Shaping an antibody Fv against FK506-binding protein 1A

The starting design is an antibody Fv that reaches into a pocket of FK506-binding protein 1A from Neurospora crassa. The structures are computed, and every outcome reflects the predicted quality of the interface, with no experiment behind it.

Target sequence: TIPQLDGLQIEVQQEGQGTRETRRGDNVDVHYKGVLTSGKKFDASYDRGEPLNFTVGQGQVIKGWDEGLLGMKIGEKRKLTIAPHLAYGNRAVGGIIPANSTLIFETELVGIKGVQKGE

Starting design: VH: QVQLVQSGAEVKKPGASVKVSCKAFGYSRLVSYMHWVRQAPGQGLEWVGWIKIGDGDTNYAQKFQGRVTMTRDTSISTAYMELSRLRSDDTAVYYCARIDYHFLMFIISAYWGQGTMVTVSS VL: DIQMTQSPSSVSASVGDRVTIACRASQSISENVNWYQQRPGKAPQLLIYAASNLQSGVPSRFSGSGSGTDFTLTINSLQPEDFATYYCQQDYSLPFTFGGGTKLEIK

Residues are numbered sequentially along each chain. In CDR-H3, heavy-chain Phe103 and Leu104 sit among the target's aromatic and aliphatic side chains. Both antibody chains gather around the target loop from Asn90 to Ala99, while heavy-chain Arg29 lies against the target's Arg48.

Problem 1. Heavy-chain Gly54, in CDR-H2, makes no lasting target contact. In what direction, if any, would changing glycine 54 to glutamate move predicted binding?

Solution. Slightly upward, and the edit is kept. Glu54 forms a salt bridge with the target's Lys41 and rests against its Asp47. The added contact may help, tempered by two negative charges lying close together.

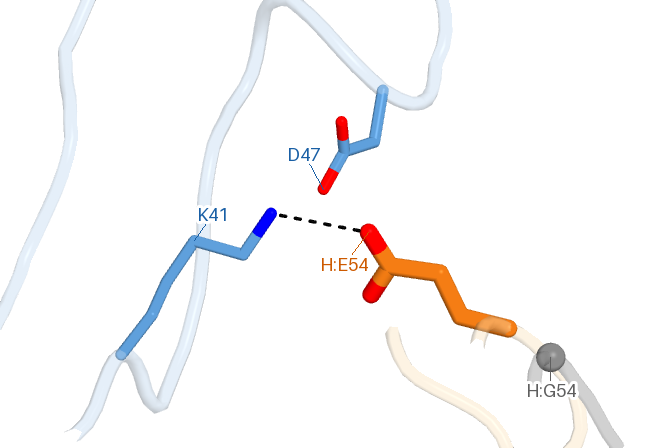
Heavy-chain glycine 54 to glutamate, with the old residue gray, the new one orange, and target Lys41 and Asp47 blue. In every panel, a dashed line is a polar contact in that particular model; the description keeps to bonds found in a majority of the models.

Problem 2. Heavy-chain Arg29, in CDR-H1, hydrogen-bonds through its backbone to the target's Arg48, while light-chain Ser93, in CDR-L3, has no regular partner. Do arginine 29 to lysine and serine 93 to glycine give a stronger predicted binder than the best design so far?

Solution. No, an equivalent one, and neither edit is kept. Lys29 retains the backbone bond and adds a salt bridge to the target's Glu50, without evident benefit in this pairing.

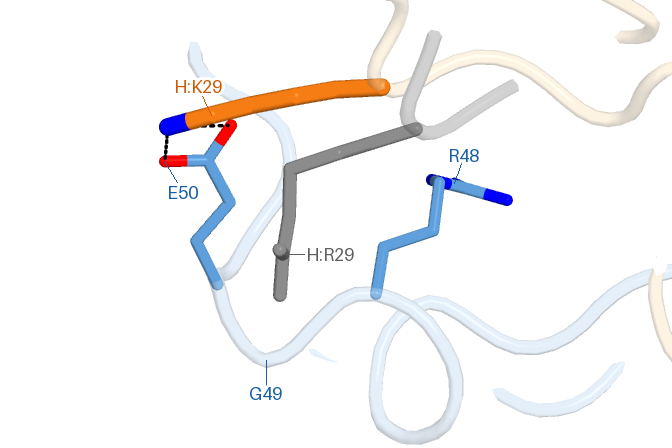
Heavy-chain arginine 29 to lysine, beside target Arg48, Gly49 and Glu50.

Problem 3. Heavy-chain Arg29 bonds to the target's Arg48, and heavy-chain His102, in CDR-H3, leans on its Leu52. If we introduce arginine 29 to lysine with histidine 102 to aspartate, should we expect improvement?

Solution. No, expect no meaningful change, so the pair is set aside. Lys29 again reaches the target's Glu50, while Asp102 lets go of Leu52. The effects may cancel, or both may be small.

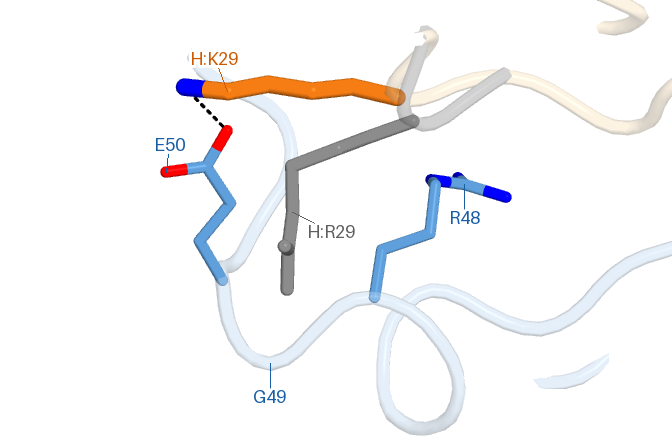
Heavy-chain arginine 29 to lysine, with target Arg48 through Glu50.

Problem 4. Heavy-chain Tyr101, in CDR-H3, lies against the target's Gly94 and Ile96, and light-chain Tyr92, in CDR-L3, against its Ala99. Is the target predicted to be bound less tightly after tyrosine 101 to glutamine and tyrosine 92 to methionine?

Solution. Yes, far less tightly, and both are dropped. Gln101 meets the target's Val93 instead, and Met92 only grazes the loop. Broad rings probably cover this loop better than flexible chains, though neither edit can be blamed separately.

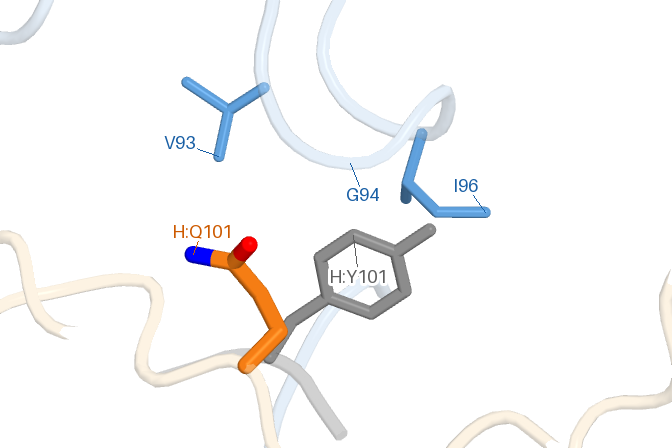
Heavy-chain tyrosine 101 to glutamine, near target Val93, Gly94 and Ile96.

Problem 5. Heavy-chain Arg29 has its backbone bond to the target's Arg48, while heavy-chain Ile99, in CDR-H3, has no consistent target contact. Could arginine 29 to lysine with isoleucine 99 to valine boost affinity?

Solution. Yes, predicted binding rises, and both edits carry forward. Lys29 forms its salt bridge with the target's Glu50. Val99 stays off the target, but heavy-chain Tyr101 gains contact with the target's Val93. Since the earlier lysine pairings are neutral, valine may help by settling CDR-H3, although it is not tested alone.

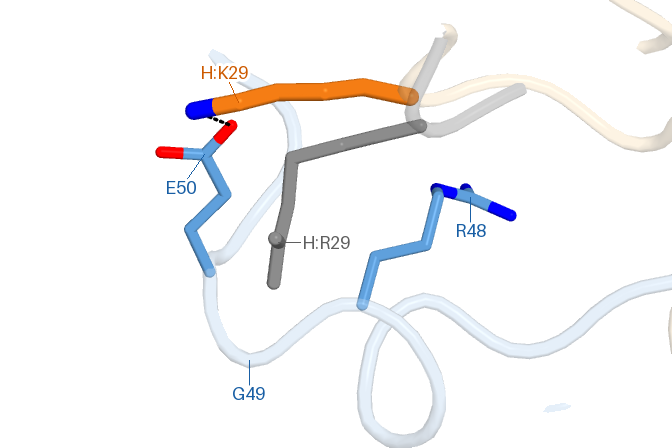
Heavy-chain arginine 29 to lysine, alongside target Arg48, Gly49 and Glu50.

Problem 6. Heavy-chain His102 still touches the target's Leu52. Which way, if any, would histidine 102 to aspartate alone move predicted binding?

Solution. It stays put, and histidine remains. Asp102 merely brushes the target's Tyr88, and salt bridges to its Lys40 and Lys41 disappear elsewhere. Those bridges and the histidine contact seem to contribute little.

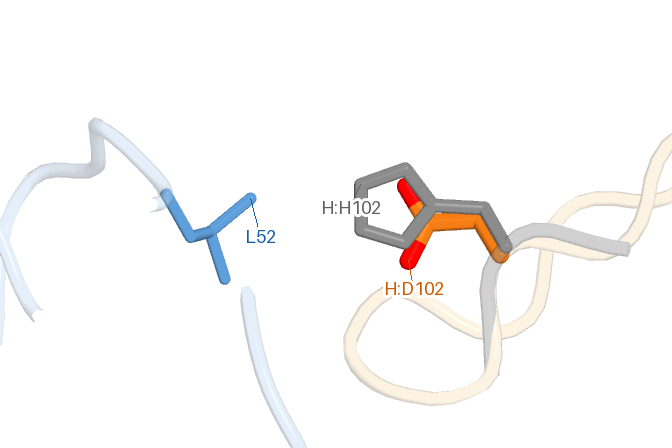
Heavy-chain histidine 102 to aspartate, near target Leu52.

Problem 7. Heavy-chain Lys29 bonds to the target's Arg48 and pairs with its Glu50. Is the lysine 29 to serine variant predicted to be stronger than the best design so far?

Solution. No, weaker, so lysine stays. Ser29 preserves the backbone bond but gives up both packing and charge pairing with Glu50. A long, positive side chain appears to suit this spot better.

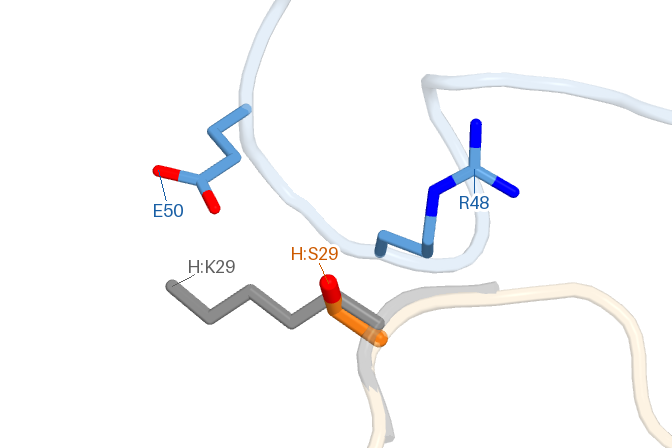
Heavy-chain lysine 29 to serine, with target Arg48 and Glu50.

Problem 8. Heavy-chain Met105, in CDR-H3, rests on the target's Val61. If we change methionine 105 to glutamine, should we expect the binder to improve?

Solution. Yes, a slight improvement is expected, and the edit is kept. Gln105 only skims the target's Leu52 and Gln60, and some contacts vanish elsewhere. The contacts do not explain this gain.

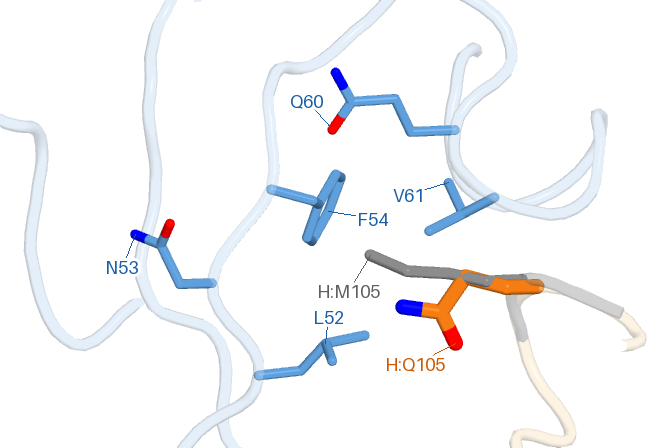
Heavy-chain methionine 105 to glutamine, near target Leu52, Gln60 and Val61.

Problem 9. Heavy-chain Lys29 engages the target's Arg48 and Glu50, and light-chain Tyr92 covers its Ala92 and Ala99. Will the modelled grip loosen after lysine 29 to serine and tyrosine 92 to arginine?

Solution. Yes, slightly, and neither is adopted. Ser29 keeps the backbone bond and hydrogen-bonds to Glu50, while Arg92 bonds to the side chain and backbone of the target's Asn90. These bonds may partly repay the lost salt bridge and ring packing.

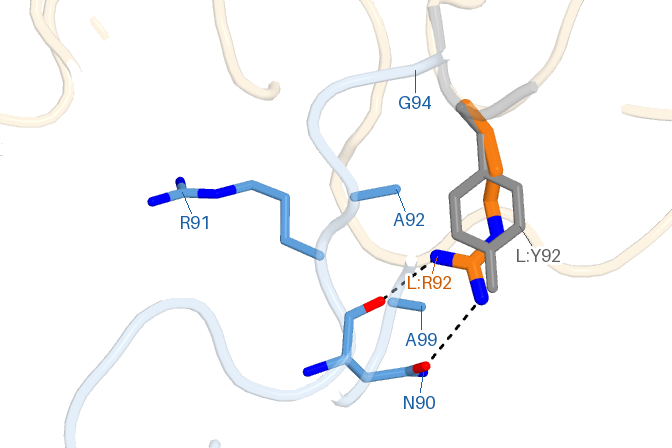
Light-chain tyrosine 92 to arginine, beside target Asn90, Ala92 and Ala99.

Problem 10. Heavy-chain Lys52, in CDR-H2, has no persistent contact with the target. Could lysine 52 to glycine boost affinity?

Solution. No, predicted binding falls sharply, and lysine stays. Gly52 has no target partner either, but heavy-chain Lys29 loses its bonds to the target's Arg48 and Glu50. Local contacts offer no explanation; perhaps glycine loosens CDR-H2 and disturbs neighbouring loops.

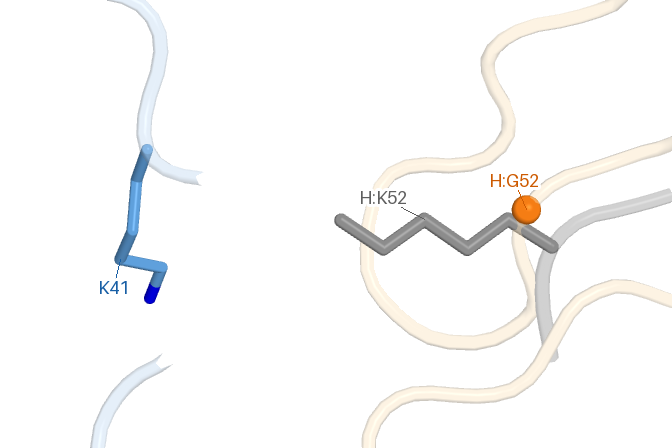
Heavy-chain lysine 52 to glycine, shown with target Lys41.

Problem 11. Heavy-chain Tyr27, in CDR-H1, lacks a stable target contact. Heavy-chain Leu104 nestles among the target's Tyr32, Leu52, Val61, Ile62, Trp65 and Phe105. Do tyrosine 27 to glutamine and leucine 104 to isoleucine make a stronger predicted binder than the best design so far?

Solution. No, an equivalent one, and neither is retained. Ile104 keeps leucine's backbone hydrogen bond with Ile62 and all its packing except against that residue. The pocket apparently accepts another hydrophobic side chain of the same size.

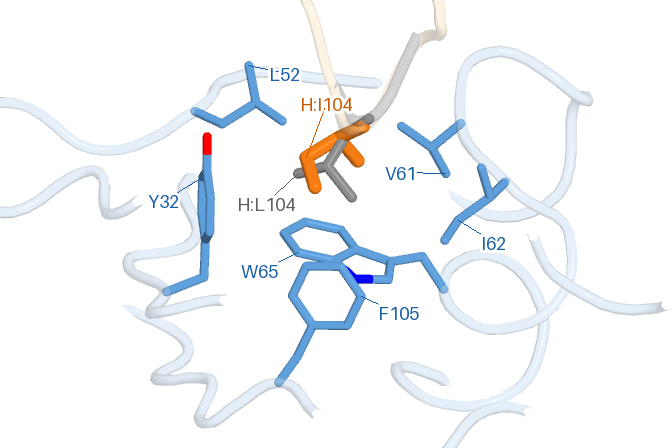
Heavy-chain leucine 104 to isoleucine, among target Tyr32, Leu52, Val61, Ile62, Trp65 and Phe105.

Problem 12. Heavy-chain Phe103 presses against the target's Phe42, Asp43, Val93, Ile96 and Ile97, and its backbone bonds to Tyr88. Should we expect improvement from phenylalanine 103 to leucine?

Solution. No, expect a decline, so the edit is dropped. Leu103 holds the other contacts but no longer reaches Ile97. It probably fills this space less completely than the ring.

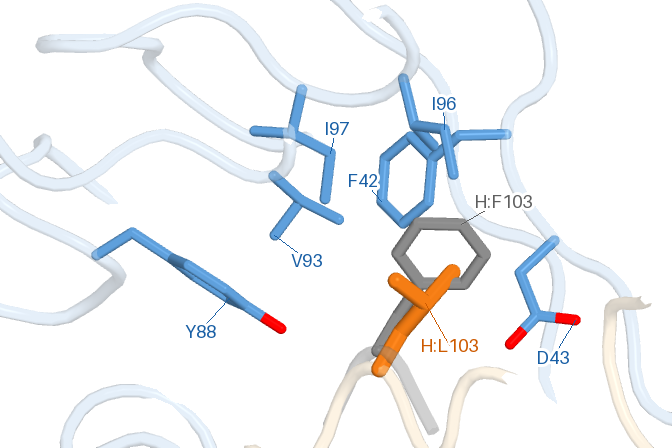
Heavy-chain phenylalanine 103 to leucine, among target Phe42, Val93, Ile96 and Ile97.

Problem 13. Heavy-chain Phe103 spans from the target's Phe42 and Asp43 to its Val93, Ile96 and Ile97. Is the target expected to be bound less tightly after phenylalanine 103 to isoleucine?

Solution. Yes, less tightly, and phenylalanine remains. Ile103 keeps the backbone bond to the target's Tyr88 but misses both Val93 and Ile97. Hydrophobicity alone seems insufficient without the ring's reach.

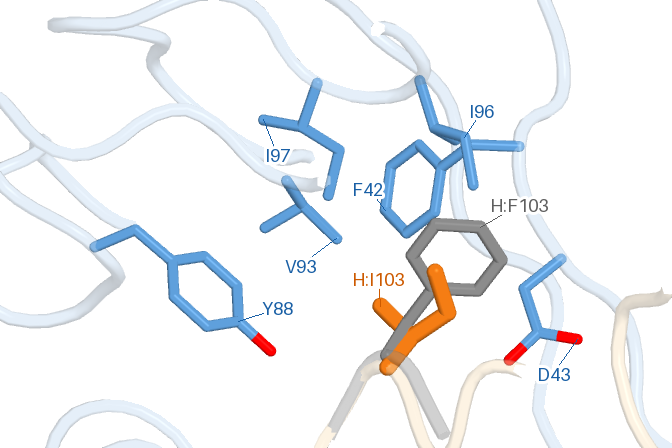
Heavy-chain phenylalanine 103 to isoleucine, with target Phe42, Tyr88, Val93 and Ile97.

Problem 14. Heavy-chain Leu104 occupies the hydrophobic pocket around the target's Val61, Trp65 and Phe105. Could leucine 104 to glutamate strengthen binding?

Solution. No, it is predicted to weaken it, and leucine stays. Glu104 gains a hydrogen bond to the target's Tyr32 but loses packing against Val61, Ile62 and Phe105. Burying a charge near the target's negative Asp43 probably costs more than the bond returns.

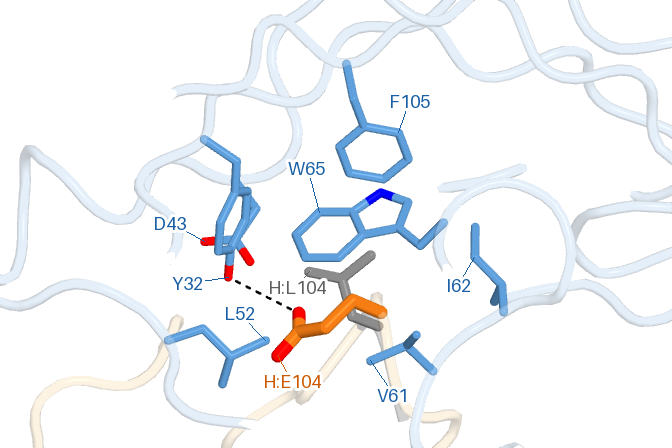
Heavy-chain leucine 104 to glutamate, among target Tyr32, Asp43, Trp65 and Phe105.

Problem 15. In CDR-L1, light-chain Ser30 touches the target's Asn90, and light-chain Glu31 grazes its Arg91. In what direction would serine 30 to aspartate with glutamate 31 to glutamine move predicted binding?

Solution. It stays level, and neither is kept. Asp30 forms a salt bridge with Arg91, and Gln31 hydrogen-bonds to it. Such polar contacts may do little more than replace interactions with water.

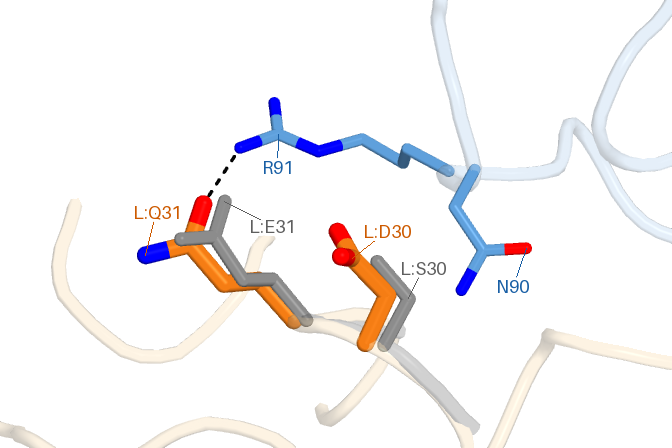
Light-chain serine 30 to aspartate and glutamate 31 to glutamine, beside target Asn90 and Arg91.

Problem 16. Heavy-chain Phe106, in CDR-H3, lies on the target's Tyr88 and Arg91, and light-chain Tyr92 on its Ala92 and Ala99. Do phenylalanine 106 to tyrosine and tyrosine 92 to histidine give a stronger predicted binder than the best design so far?

Solution. No, a weaker one, and both are dropped. Tyr106 adds contact with the target's Val93 and a bond to its Ala92 backbone, but His92 touches the loop only lightly. Lost tyrosine packing is a plausible cause, though the edits are not separated.

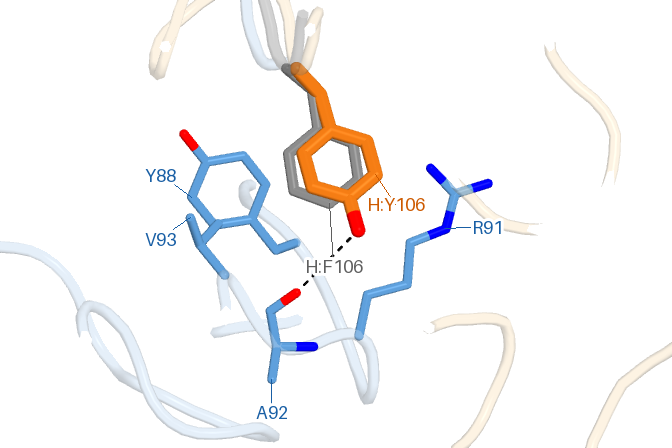
Heavy-chain phenylalanine 106 to tyrosine, near target Tyr88, Arg91, Ala92 and Val93.

Problem 17. Light-chain Ser93 now just brushes the target's Gly94. If we change serine 93 to glycine alone, should we expect improvement?

Solution. No, expect no meaningful change, so serine stays. Gly93 makes the same faint contact, suggesting that this side chain matters little. Heavy-chain Lys29 loses its bonds to the target's Arg48 and Glu50 without penalty, a caution against resting an explanation on those bonds alone.

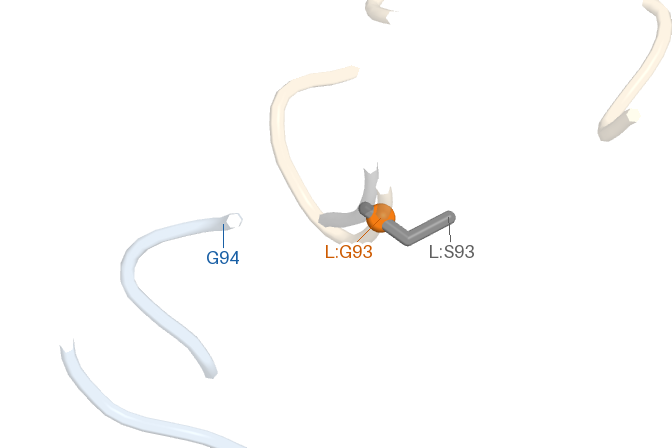
Light-chain serine 93 to glycine, beside target Gly94.

The best design overall comes from trial 8. It carries heavy-chain arginine 29 to lysine, glycine 54 to glutamate, isoleucine 99 to valine and methionine 105 to glutamine, with the light chain unchanged. Its interface is confidently modelled, and its predicted binding is far better than the starting design's.

Final design: VH: QVQLVQSGAEVKKPGASVKVSCKAFGYSKLVSYMHWVRQAPGQGLEWVGWIKIEDGDTNYAQKFQGRVTMTRDTSISTAYMELSRLRSDDTAVYYCARVDYHFLQFIISAYWGQGTMVTVSS VL: DIQMTQSPSSVSASVGDRVTIACRASQSISENVNWYQQRPGKAPQLLIYAASNLQSGVPSRFSGSGSGTDFTLTINSLQPEDFATYYCQQDYSLPFTFGGGTKLEIK

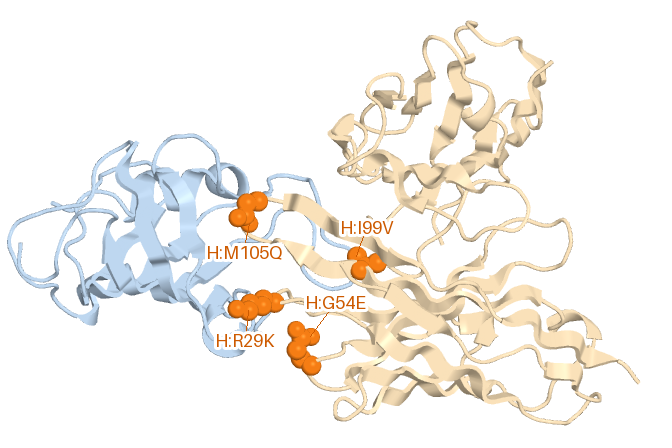
The final complex, with the target pale blue, the binder pale orange, and side chains that differ from the start as orange spheres.

Against this target, the predictions favor a hydrophobic CDR-H3 tip whose backbone bonds to the target's Tyr88 and Ile62. Heavy-chain position 103 prefers phenylalanine, while 104 takes leucine or, apparently, isoleucine. Tyrosines at heavy-chain 101 and light-chain 92 and phenylalanine at heavy-chain 106 seem to suit the target's loop, although that evidence comes from paired edits.

Around this core, the predictions favor heavy-chain Lys29 together with Val99, and slightly favor heavy-chain Glu54 and Gln105. Extra salt bridges at the rim do not reliably help. They argue against a negative charge in the pocket, a smaller aliphatic residue at heavy-chain 103, serine at heavy-chain 29, and glycine at heavy-chain 52, where lysine appears to matter without directly holding the target.